# Editing a minibinder against a polyketide cyclase / dehydrase and lipid transport protein

The target is a polyketide cyclase / dehydrase and lipid transport protein from the Bacteroidota/Chlorobiota group.

Target sequence: MKKIETQVVIESDISTVWNLLTDFEKHPDWNPFITSIQGEKAAGKFLSVSIKPPEGKGMTFKPVVLKFEPNKEFRWKGKLGIQGIFDGEHYFILEEVDNNQTKFIHGEKFSGILVYLMGNVLEKTKIGFELMNEALKKQSESLKTASVT

Starting binder sequence: QLADFFEFFDLDSKNLTEIARALVEALAYLQQGRGAYADDDEEDSEEYEEMFEALVKMLIKVMKKLQ

Co-folded model of the target and the binder:
């Protein structure tokens, strides 16, 4: 098993970050990594997720939601074709740091027979996560500023 | 698509023998699992054939580079 995990501190309250993260219809407007996401927001339900890593071709997959806990955790599990070849458990975790500061944790656990051959995929995926994290930070902080006026 | 995803393999890597071994292991895993799933859940049959074909094509590419 291999794991990537990234994080960023967002200068916004936890509900603002959560609402932007989970507003699936708006993902194409701000998210450079998840270009489309659709489906039912409940454990056991399937999503349709399209990703585009840096300098790579996009792909679409249909993961199953493992957790959808408002203001806390959104997690899913996907596979490349057949389970056990190359599987991924993708997660977003929000933690309140202070008033108006949210820690956003973004990671994935990889498993399967081919996982150790896919080091280039993991590297590009981590860069994609970092790009998404910064975009979410920028968008969340922009919404906070606009709401003050 | 599976074929686009496998383009991320570093086939110019000095680890071509290890790549070949892992592809053979994946094919063996599919062969064993296909028998089990074919008995219990026939909806996965097309996914097994697609994955098997993709892995075979990749293994052929790797073996040609090893020559």
């Amino acid at each position: 098993m291999k794991k990537i995990e990234t994080q960023v501190v967002i200068e916004s309250d936890i509900s603002t970050v959560w609402n932007l993260l989970t507003d699936f219809e708006k993902h194409p407007d701000w998210n450079p990594f998840i270009t489309s996401i659709q489906g039912e927001k409940a454990a056991g339900k399937f999503l349709s997720v399209s990703i585009k890593p840096p300098e790579g071709k996009g792909m679409t997959f249909k993961p199953v939601v493992l957790k959808f806990e408002p203001n806390k955790e959104f997690r899913w599990k996907g596979k490349l074709g057949i389970q056990g070849i190359f599987d991924g458990e993708h997660y977003f975790i929000l933690e309140e740091v202070d008033n108006n500061q949210t820690k956003f944790i973004h990671g994935e656990k990889f498993s399967g027979i081919l996982v150790y051959l896919m080091g280039n995929v993991l590297e590009k995926t981590k860069i994609g996560f970092e790009l998404m994290n910064e975009a979410l930070k920028k968008q969340s902080e922009s919404l906070k500023t606009a709401s003050v006026t | 698509q599976l074929a686009d995803f496998f383009e991320f393999f570093d086939l110019d890597s000095k680890n071509l023998t290890e790549i070949a071994r892992a592809l053979v292991e994946a094919l063996a895993y599919l062969q064993q699992g296909r028998g089990a799933y074919a008995d219990d859940d026939e909806e996965d049959s097309e996914e097994y054939e697609e994955m098997f074909e993709a892995l075979v094509k990749m293994l052929i590419k790797v073996m040609k580079k090893l020559q």

All structures and changes in binding described here are computed predictions, not measurements.

## Mutant 1: A38M

Hypothetically, would the edit A38M make the starting binder worse or better at binding the target?

Result: Worse, by prediction. The binder's A38 sits in a loop and has no lasting contact with the target. With the longer methionine there, the binder cannot be placed reliably on the target, which the contacts do not explain. The starting design remains the current lead.

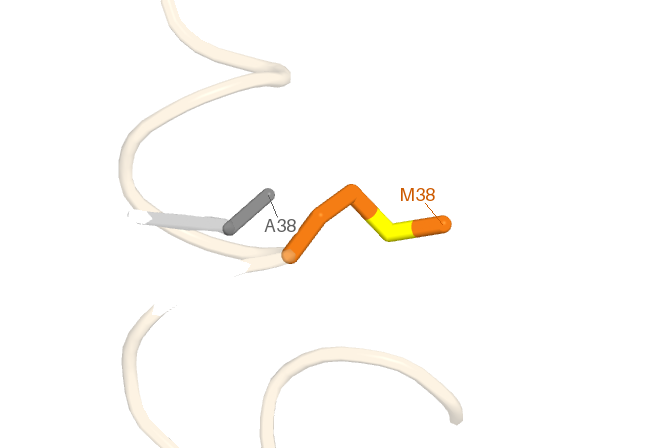
A38M, with no target residue near enough to draw; in all close-ups the old side chain is gray, the new one orange and target residues blue. These views use one predicted model apiece and draw its polar contacts as dashes; a bond that most other predictions lack is treated as absent in the text.

## Mutant 2: E47R+Y48D

Is E47R+Y48D likely to make the binder stickier toward the target?

Result: No, likely less sticky. In the binder's third helix, E47 only grazes the target's K79, G81 and I82, while Y48 rests against I82. The mutant has no dependable bound structure. Aspartate is a poor partner for isoleucine, and arginine brings positive charge near the target's K79, so either could contribute. Neither edit is kept.

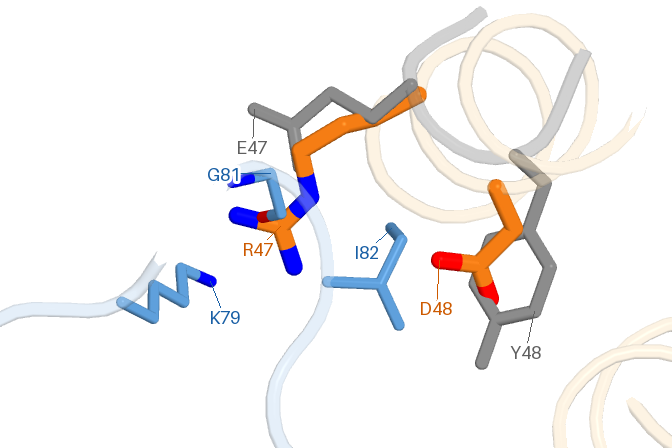
E47R+Y48D near target K79, G81 and I82, with the mutant overlaid on the earlier design's pose.

## Mutant 3: L2E

What consequence does L2E have for binding to the target?

Result: Predicted binding becomes weaker. L2, early in the binder's first helix, lies against the target's L80. With glutamate there, the binder's position becomes uncertain, probably because a charged group replaces a favorable leucine-to-leucine contact. The current lead keeps L2.

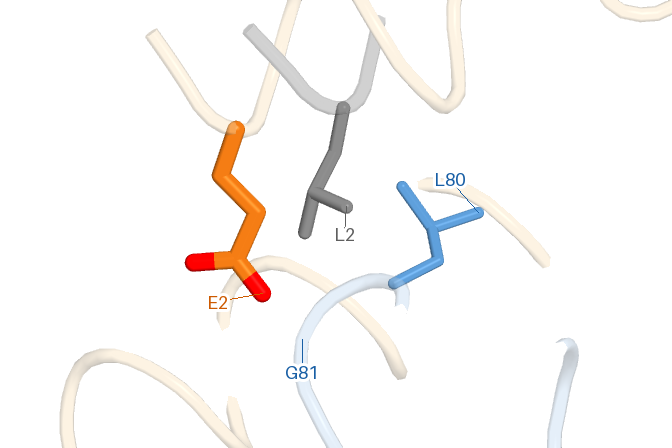
L2E near target L80 and G81, with the mutant overlaid on the earlier design's pose.

## Mutant 4: D4Y+A26Y

Would D4Y+A26Y make the binder worse or better at binding?

Result: Worse, in the model. D4, in the binder's first helix, forms a salt bridge with the target's K57. A26, in the second helix, lightly touches target I85, I113 and L114. No reliable complex emerges for the mutant. Tyrosine cannot supply the charge at position 4 and may be too bulky at 26, but the effects cannot be separated. Both edits are dropped.

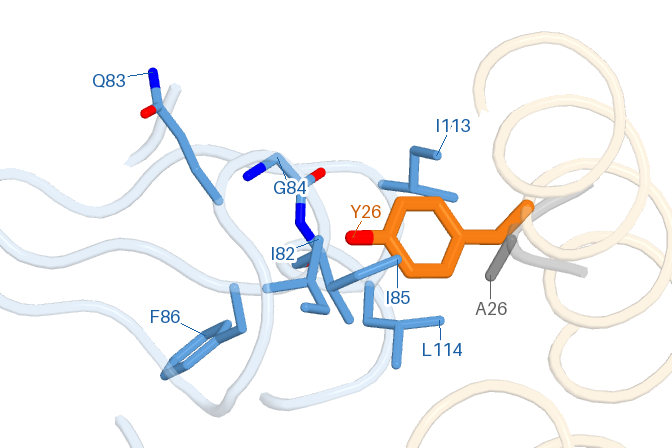
A26Y near target I85, I113 and L114, with the mutant overlaid on the earlier design's pose.

## Mutant 5: E25Q+Y29W

Is E25Q+Y29W likely to make the binder stickier?

Result: No, likely less sticky. In the binder's second helix, E25 leans on target I113. Y29 lies across target Q83, G84, I85 and I113 and hydrogen-bonds to the Q83 backbone. The mutant cannot be positioned with confidence. Tryptophan lacks the hydroxyl and has a wider ring, a plausible cause, although removing the charge at 25 may also matter. The current lead stands.

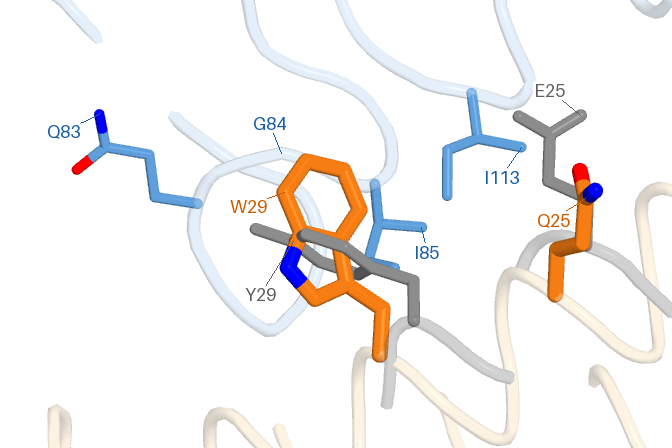
E25Q+Y29W beside target Q83, G84, I85 and I113.

## Mutant 6: F8G+A22I

What consequence does F8G+A22I have for binding?

Result: Predicted binding becomes much stronger. F8, at the end of the binder's first helix, lies against target G56 and V121; glycine only brushes the target stretch from M118 to V121. In the second helix, A22 touches target L117, and the larger isoleucine reaches both L117 and I113.

The binder's neighboring residues adjust too. Q1 gains contact with target M59 and a hydrogen bond to the T60 backbone, F9 picks up target V121, and F5 loses target M118. Isoleucine may fill a hydrophobic gap while glycine lets the first helix settle differently, but neither edit can be credited alone. This mutant becomes the current lead.

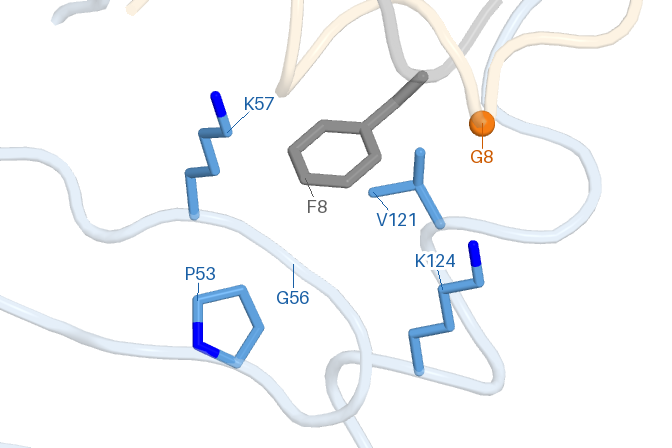
F8G beside target G56, K57 and V121.

## Mutant 7: F5V+E18I

Hypothetically, would F5V+E18I make the current lead worse or better at binding?

Result: Much worse, by prediction. F5, in the binder's first helix, sits among the target's hydrophobic M59, L80, F86 and V121. E18, in the second helix, makes no persistent target contact. The mutant's placement is unreliable. Valine is probably too short to span the ring's site, though E18I may share the blame. Neither edit is retained.

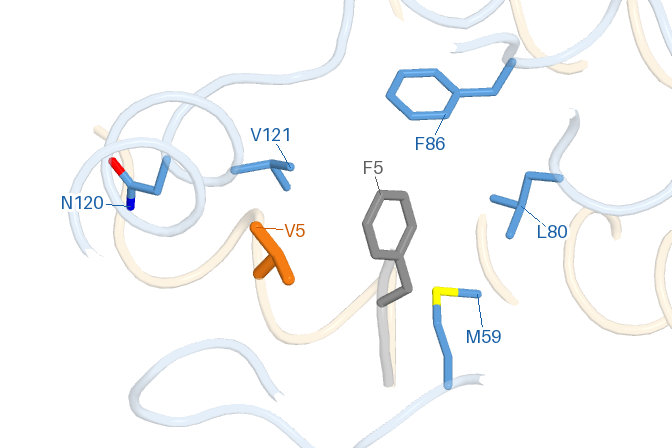
F5V near target M59, L80, F86 and V121, with the mutant overlaid on the earlier design's pose.

## Mutant 8: E43P+Y48S

Is E43P+Y48S likely to make the binder stickier?

Result: No, likely far less sticky. Both positions lie in the binder's third helix, where E43 has no regular target partner and Y48 covers target I82. The model finds no convincing arrangement for the mutant. Serine offers little surface to isoleucine, and proline can disturb a helix, so the cost could come from the interface or the fold. The current lead is unchanged.

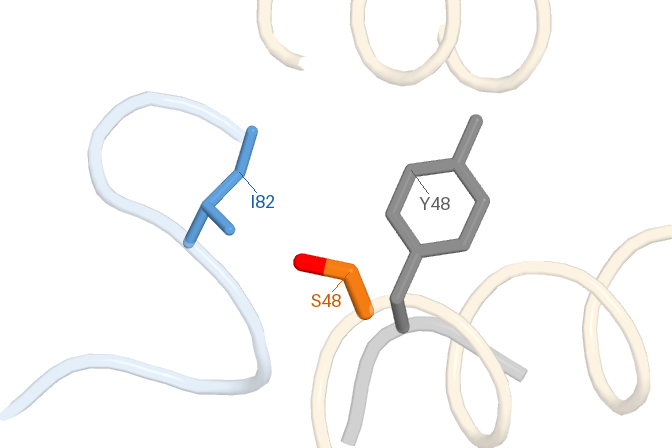
Y48S beside target I82.

## Mutant 9: G8H+Y29N

What consequence does G8H+Y29N have for binding?

Result: Predicted binding becomes much weaker. The binder's G8 skims the target around V121, while Y29 supplies broad packing and the hydrogen bond to target Q83. The mutant has no trustworthy bound position. Asparagine can form hydrogen bonds but lacks tyrosine's reach and flat face, and histidine returns bulk to position 8. Either could hurt, and both are discarded.

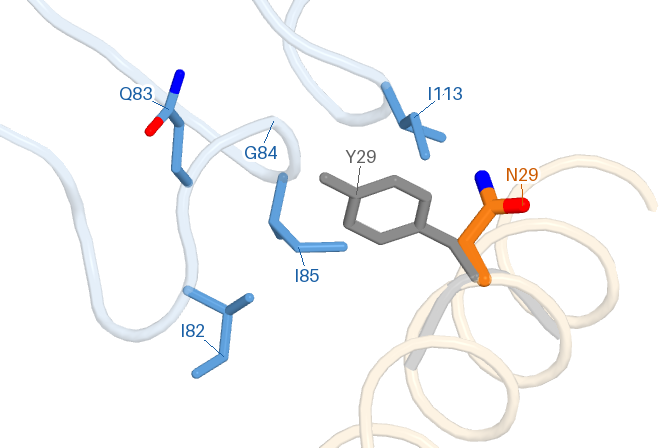
Y29N near target Q83, G84, I85 and I113, with the mutant overlaid on the earlier design's pose.

## Mutant 10: F5I+Y29Q

Would F5I+Y29Q make the binder worse or better at binding?

Result: Much worse, in the model. The edits remove the binder's ring against target M59, L80, F86 and V121, along with its ring against target Q83, G84, I85 and I113. The mutant cannot be reliably placed. Isoleucine stays hydrophobic and glutamine can hydrogen-bond, but presumably neither reproduces an aromatic shape. Their separate costs are unknown, and the current lead stands.

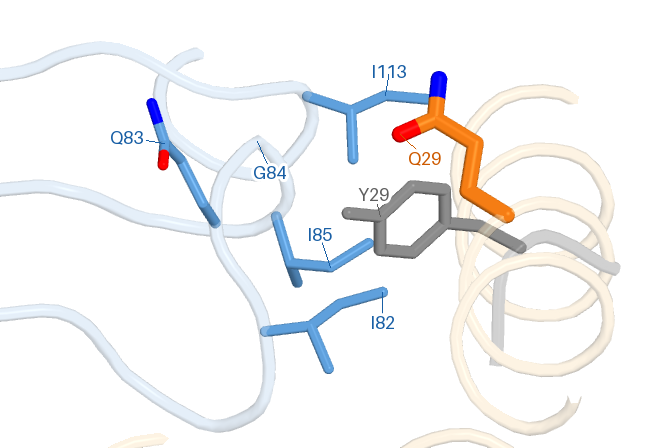
Y29Q beside target Q83, G84, I85 and I113.

## Mutant 11: G8I+Y48F

Is G8I+Y48F likely to make the binder stickier?

Result: No, likely less sticky. The binder's I8 presses on target V121, which glycine only grazes, while F48 touches target I82 more lightly than tyrosine does. Elsewhere, binder F5 gains target M118 and binder Y37 gains target I82. However, the binder loses Q1's contact with M59, D4's salt bridge with K57 and F9's contact with V121. Bulk at position 8 may shift the first helix, though Y48F could also contribute. Both edits are dropped.

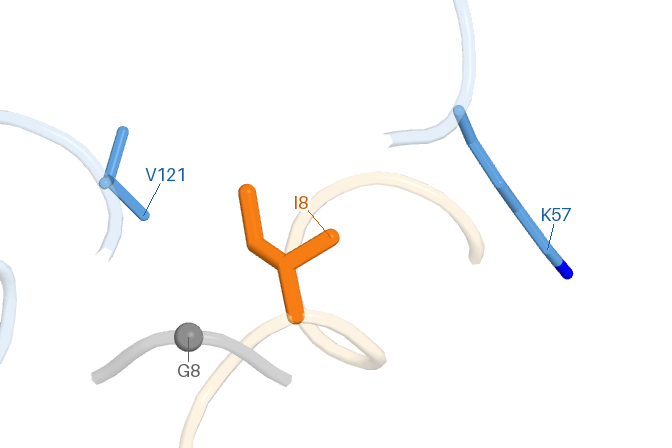
G8I beside target K57 and V121.

## Mutant 12: M51L+M58F

What consequence does M51L+M58F have for binding?

Result: Predicted binding becomes weaker. In the binder's third helix, leucine at 51 keeps methionine's contacts with target L80 and I85, while phenylalanine at 58 loses a faint contact with target L114. Binder Y29 and Y37 gain target I82, and F5 trades target M59 for M118. Binder Q1 loses its hydrogen bond to T60, and F9 leaves L114. These scattered changes suggest that the less flexible side chains alter how the helices sit. The current lead keeps both methionines.

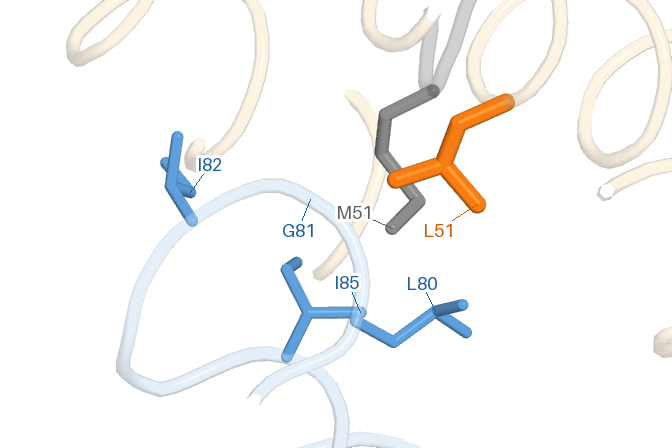
M51L beside target L80, G81, I82 and I85.

## Mutant 13: F9M

Hypothetically, would F9M make the binder worse or better at binding?

Result: Better, by prediction. F9, in the loop after the binder's first helix, contacts target F86, L114, L117, M118 and V121. Methionine keeps only L117 and M118, while binder F5 regains target M118 and binder F6 loses target L80. This single edit shows that a design with fewer contacts can be favored. A flexible hydrophobic chain may fit here with less crowding than a rigid ring. The mutant becomes the current lead.

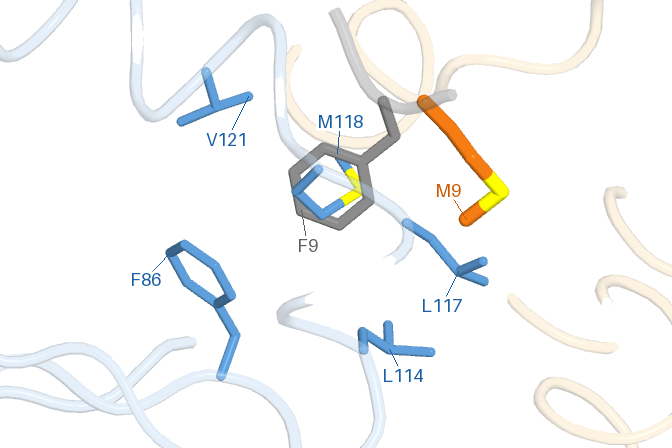
F9M beside target F86, L114, L117, M118 and V121.

## Mutant 14: K14H+M63R

Is K14H+M63R likely to make the binder stickier?

Result: Yes, likely stickier. K14, in the loop before the binder's second helix, hardly reaches target Y116. Histidine lies against Y116 and L117 and hydrogen-bonds to the Y116 backbone, as suits a ring that is both flat and polar. Position 63, in the third helix, has no lasting target contact as methionine or arginine. The contacts point to H14, but it is not tested alone. Both edits pass into the current lead.

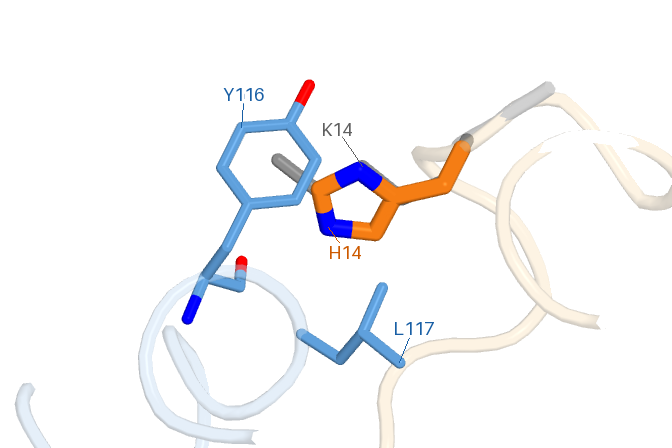
K14H beside target Y116 and L117.

## Mutant 15: F6Y+E47Q

What consequence does F6Y+E47Q have for binding?

Result: Predicted binding becomes much weaker. F6, in the binder's first helix, rests on target L114. Tyrosine keeps that contact, adds target I85 and hydrogen-bonds to the target's L80 backbone. Binder Q47 settles against target G81, which glutamate only brushes, and binder Q1 loses its hydrogen bond to T60. The new bond may not repay the cost of putting a hydroxyl among hydrophobic residues, though E47Q's share is unknown. Neither edit is kept.

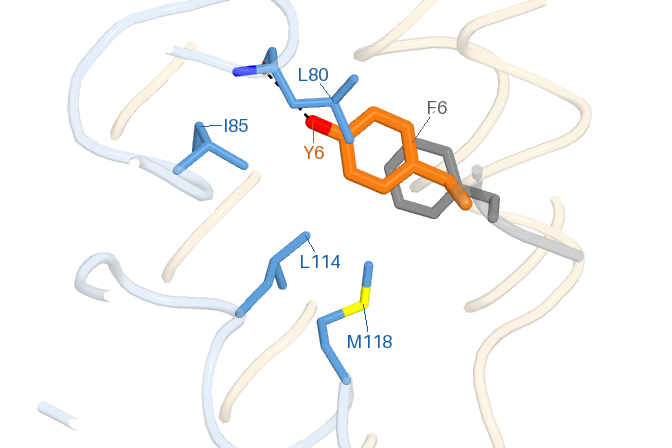
F6Y beside target L80, I85, L114 and M118.

## Mutant 16: F6Y+Y48W

Would F6Y+Y48W make the binder worse or better at binding?

Result: Much worse, in the model. In the current lead, F6 sits on target L114 and Y48 only lightly touches target I82. With both side chains enlarged, the binder's location becomes uncertain. The hydroxyl at 6 is again a suspect, but tryptophan may also fit poorly at 48. The current lead stands.

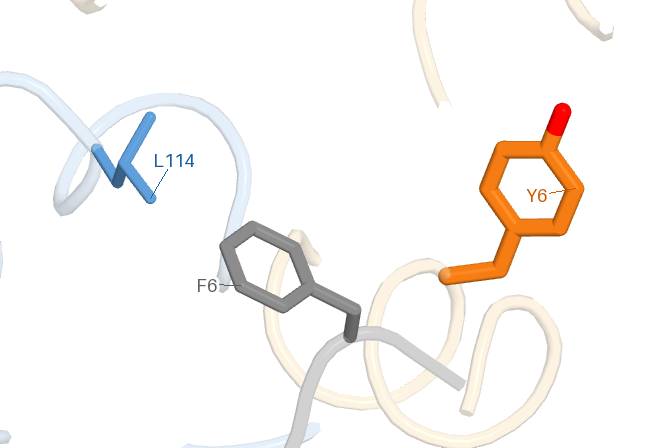
F6Y near target L114, with the mutant overlaid on the earlier design's pose.

## Mutant 17: F5V+F6Y

Is F5V+F6Y likely to make the binder stickier?

Result: No, likely far less sticky. The binder's F5 contacts target L80, F86 and M118, whereas valine reaches only L80. Y6 loses phenylalanine's contact with target L114 and finds no steady replacement. The first helix thus gives up much of its hydrophobic packing, which plausibly explains the decline. Both edits are discarded.

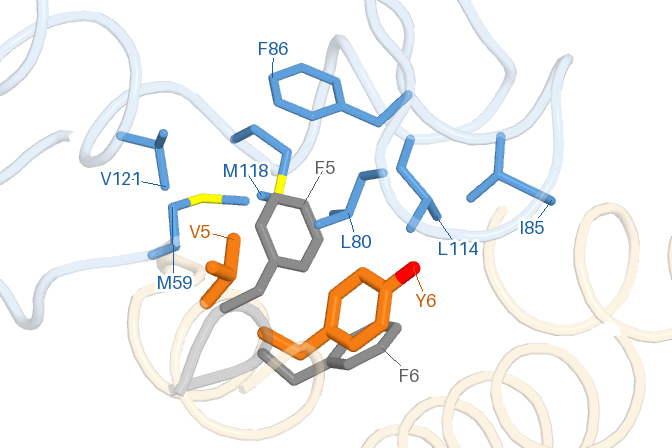
F5V+F6Y near target L80, F86, L114 and M118.

## Mutant 18: F6Y+M51L

What consequence does F6Y+M51L have for binding?

Result: Predicted binding becomes much weaker. The binder's Y6 keeps target L114 and adds L80, without a hydrogen bond to the target. L51 keeps target I85 but exchanges L80 for G81, and binder F5 gains target M59 and V121. The added contacts do not explain the outcome. An unpaired hydroxyl might, although M51L also appears in an earlier unfavorable mutant. The current lead is unchanged.

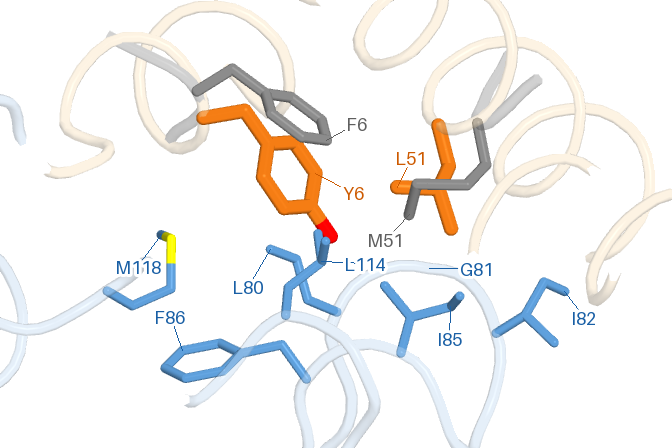
F6Y+M51L beside target L80, G81, I85 and L114.

## Mutant 19: F6Y+D40A

Hypothetically, would F6Y+D40A make the binder worse or better at binding?

Result: Much worse, by prediction. Beyond phenylalanine's contact with target L114, the binder's Y6 touches target L80 and I85 and hydrogen-bonds to the L80 backbone. Loop position 40 has no steady target contact before or after. Across the interface, binder H14, E18 and I22 all lose their packing against target Y116, suggesting a shift of the binder. F6Y is never tested alone, but its recurrence in much poorer mutants makes it the likelier cause. Both edits are dropped.

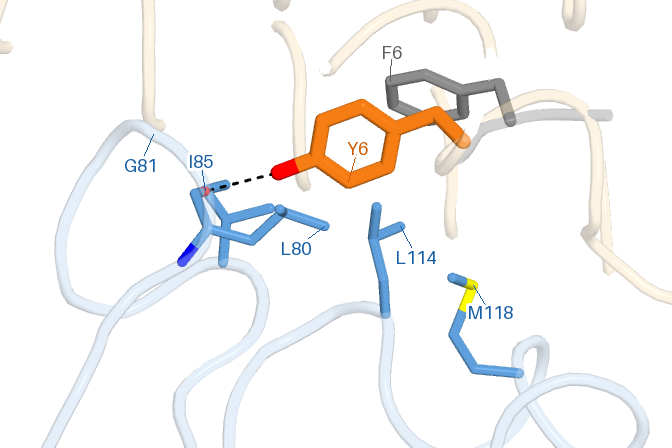
F6Y beside target L80, G81, I85, L114 and M118.

## The final design

The best design overall is mutant 14, which carries F8G+F9M+K14H+A22I+M63R and is predicted to bind far better than the starting binder, with a confidently modelled interface.

Final binder sequence: QLADFFEGMDLDSHNLTEIARILVEALAYLQQGRGAYADDDEEDSEEYEEMFEALVKMLIKVRKKLQ

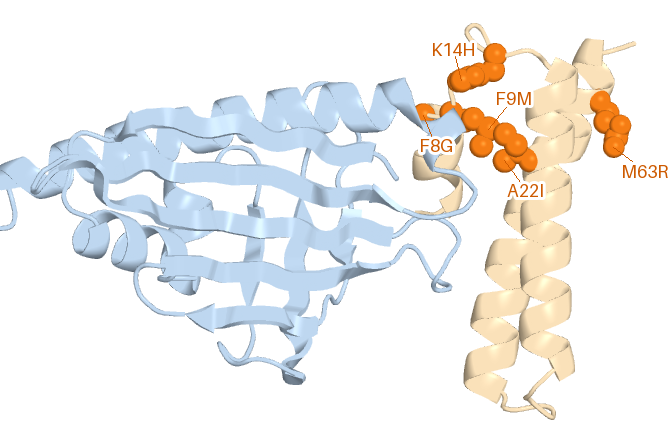
The final complex, with the target pale blue, the binder pale orange and side chains that differ from the start shown as orange spheres.

## What this target wants from a binder

The predictions favor hydrophobic cover for the target's L80, I82, I85, F86, I113, L114, L117 and M118. The binder's first helix supplies leucine at 2 and phenylalanines at 5 and 6. Tyrosine at 29 combines a flat face with a hydrogen bond to the target's Q83 backbone, while the binder's L30 and M51 add packing around target I85.

Around the target's Y116 and L117, the favored binder has flexible methionine at 9, histidine at 14 and isoleucine at 22, with glycine at nearby position 8. Of these edits, only F9M is tested alone. Hydrogen bonds complete the interface, from binder Q1 to the target's T60 backbone, D10 to the L117 backbone, and H14 and E18 to Y116.

The predictions disfavor glutamate at binder position 2. They also disfavor mutants with smaller branched side chains at 5, tyrosine at 6, renewed bulk at 8, leucine at 51, or any tested replacement of Y29 or Y48, though that evidence comes from paired edits. Extra contacts or a new hydrogen bond do not by themselves ensure stronger predicted binding, so check each edit for what the rest of the interface gives up.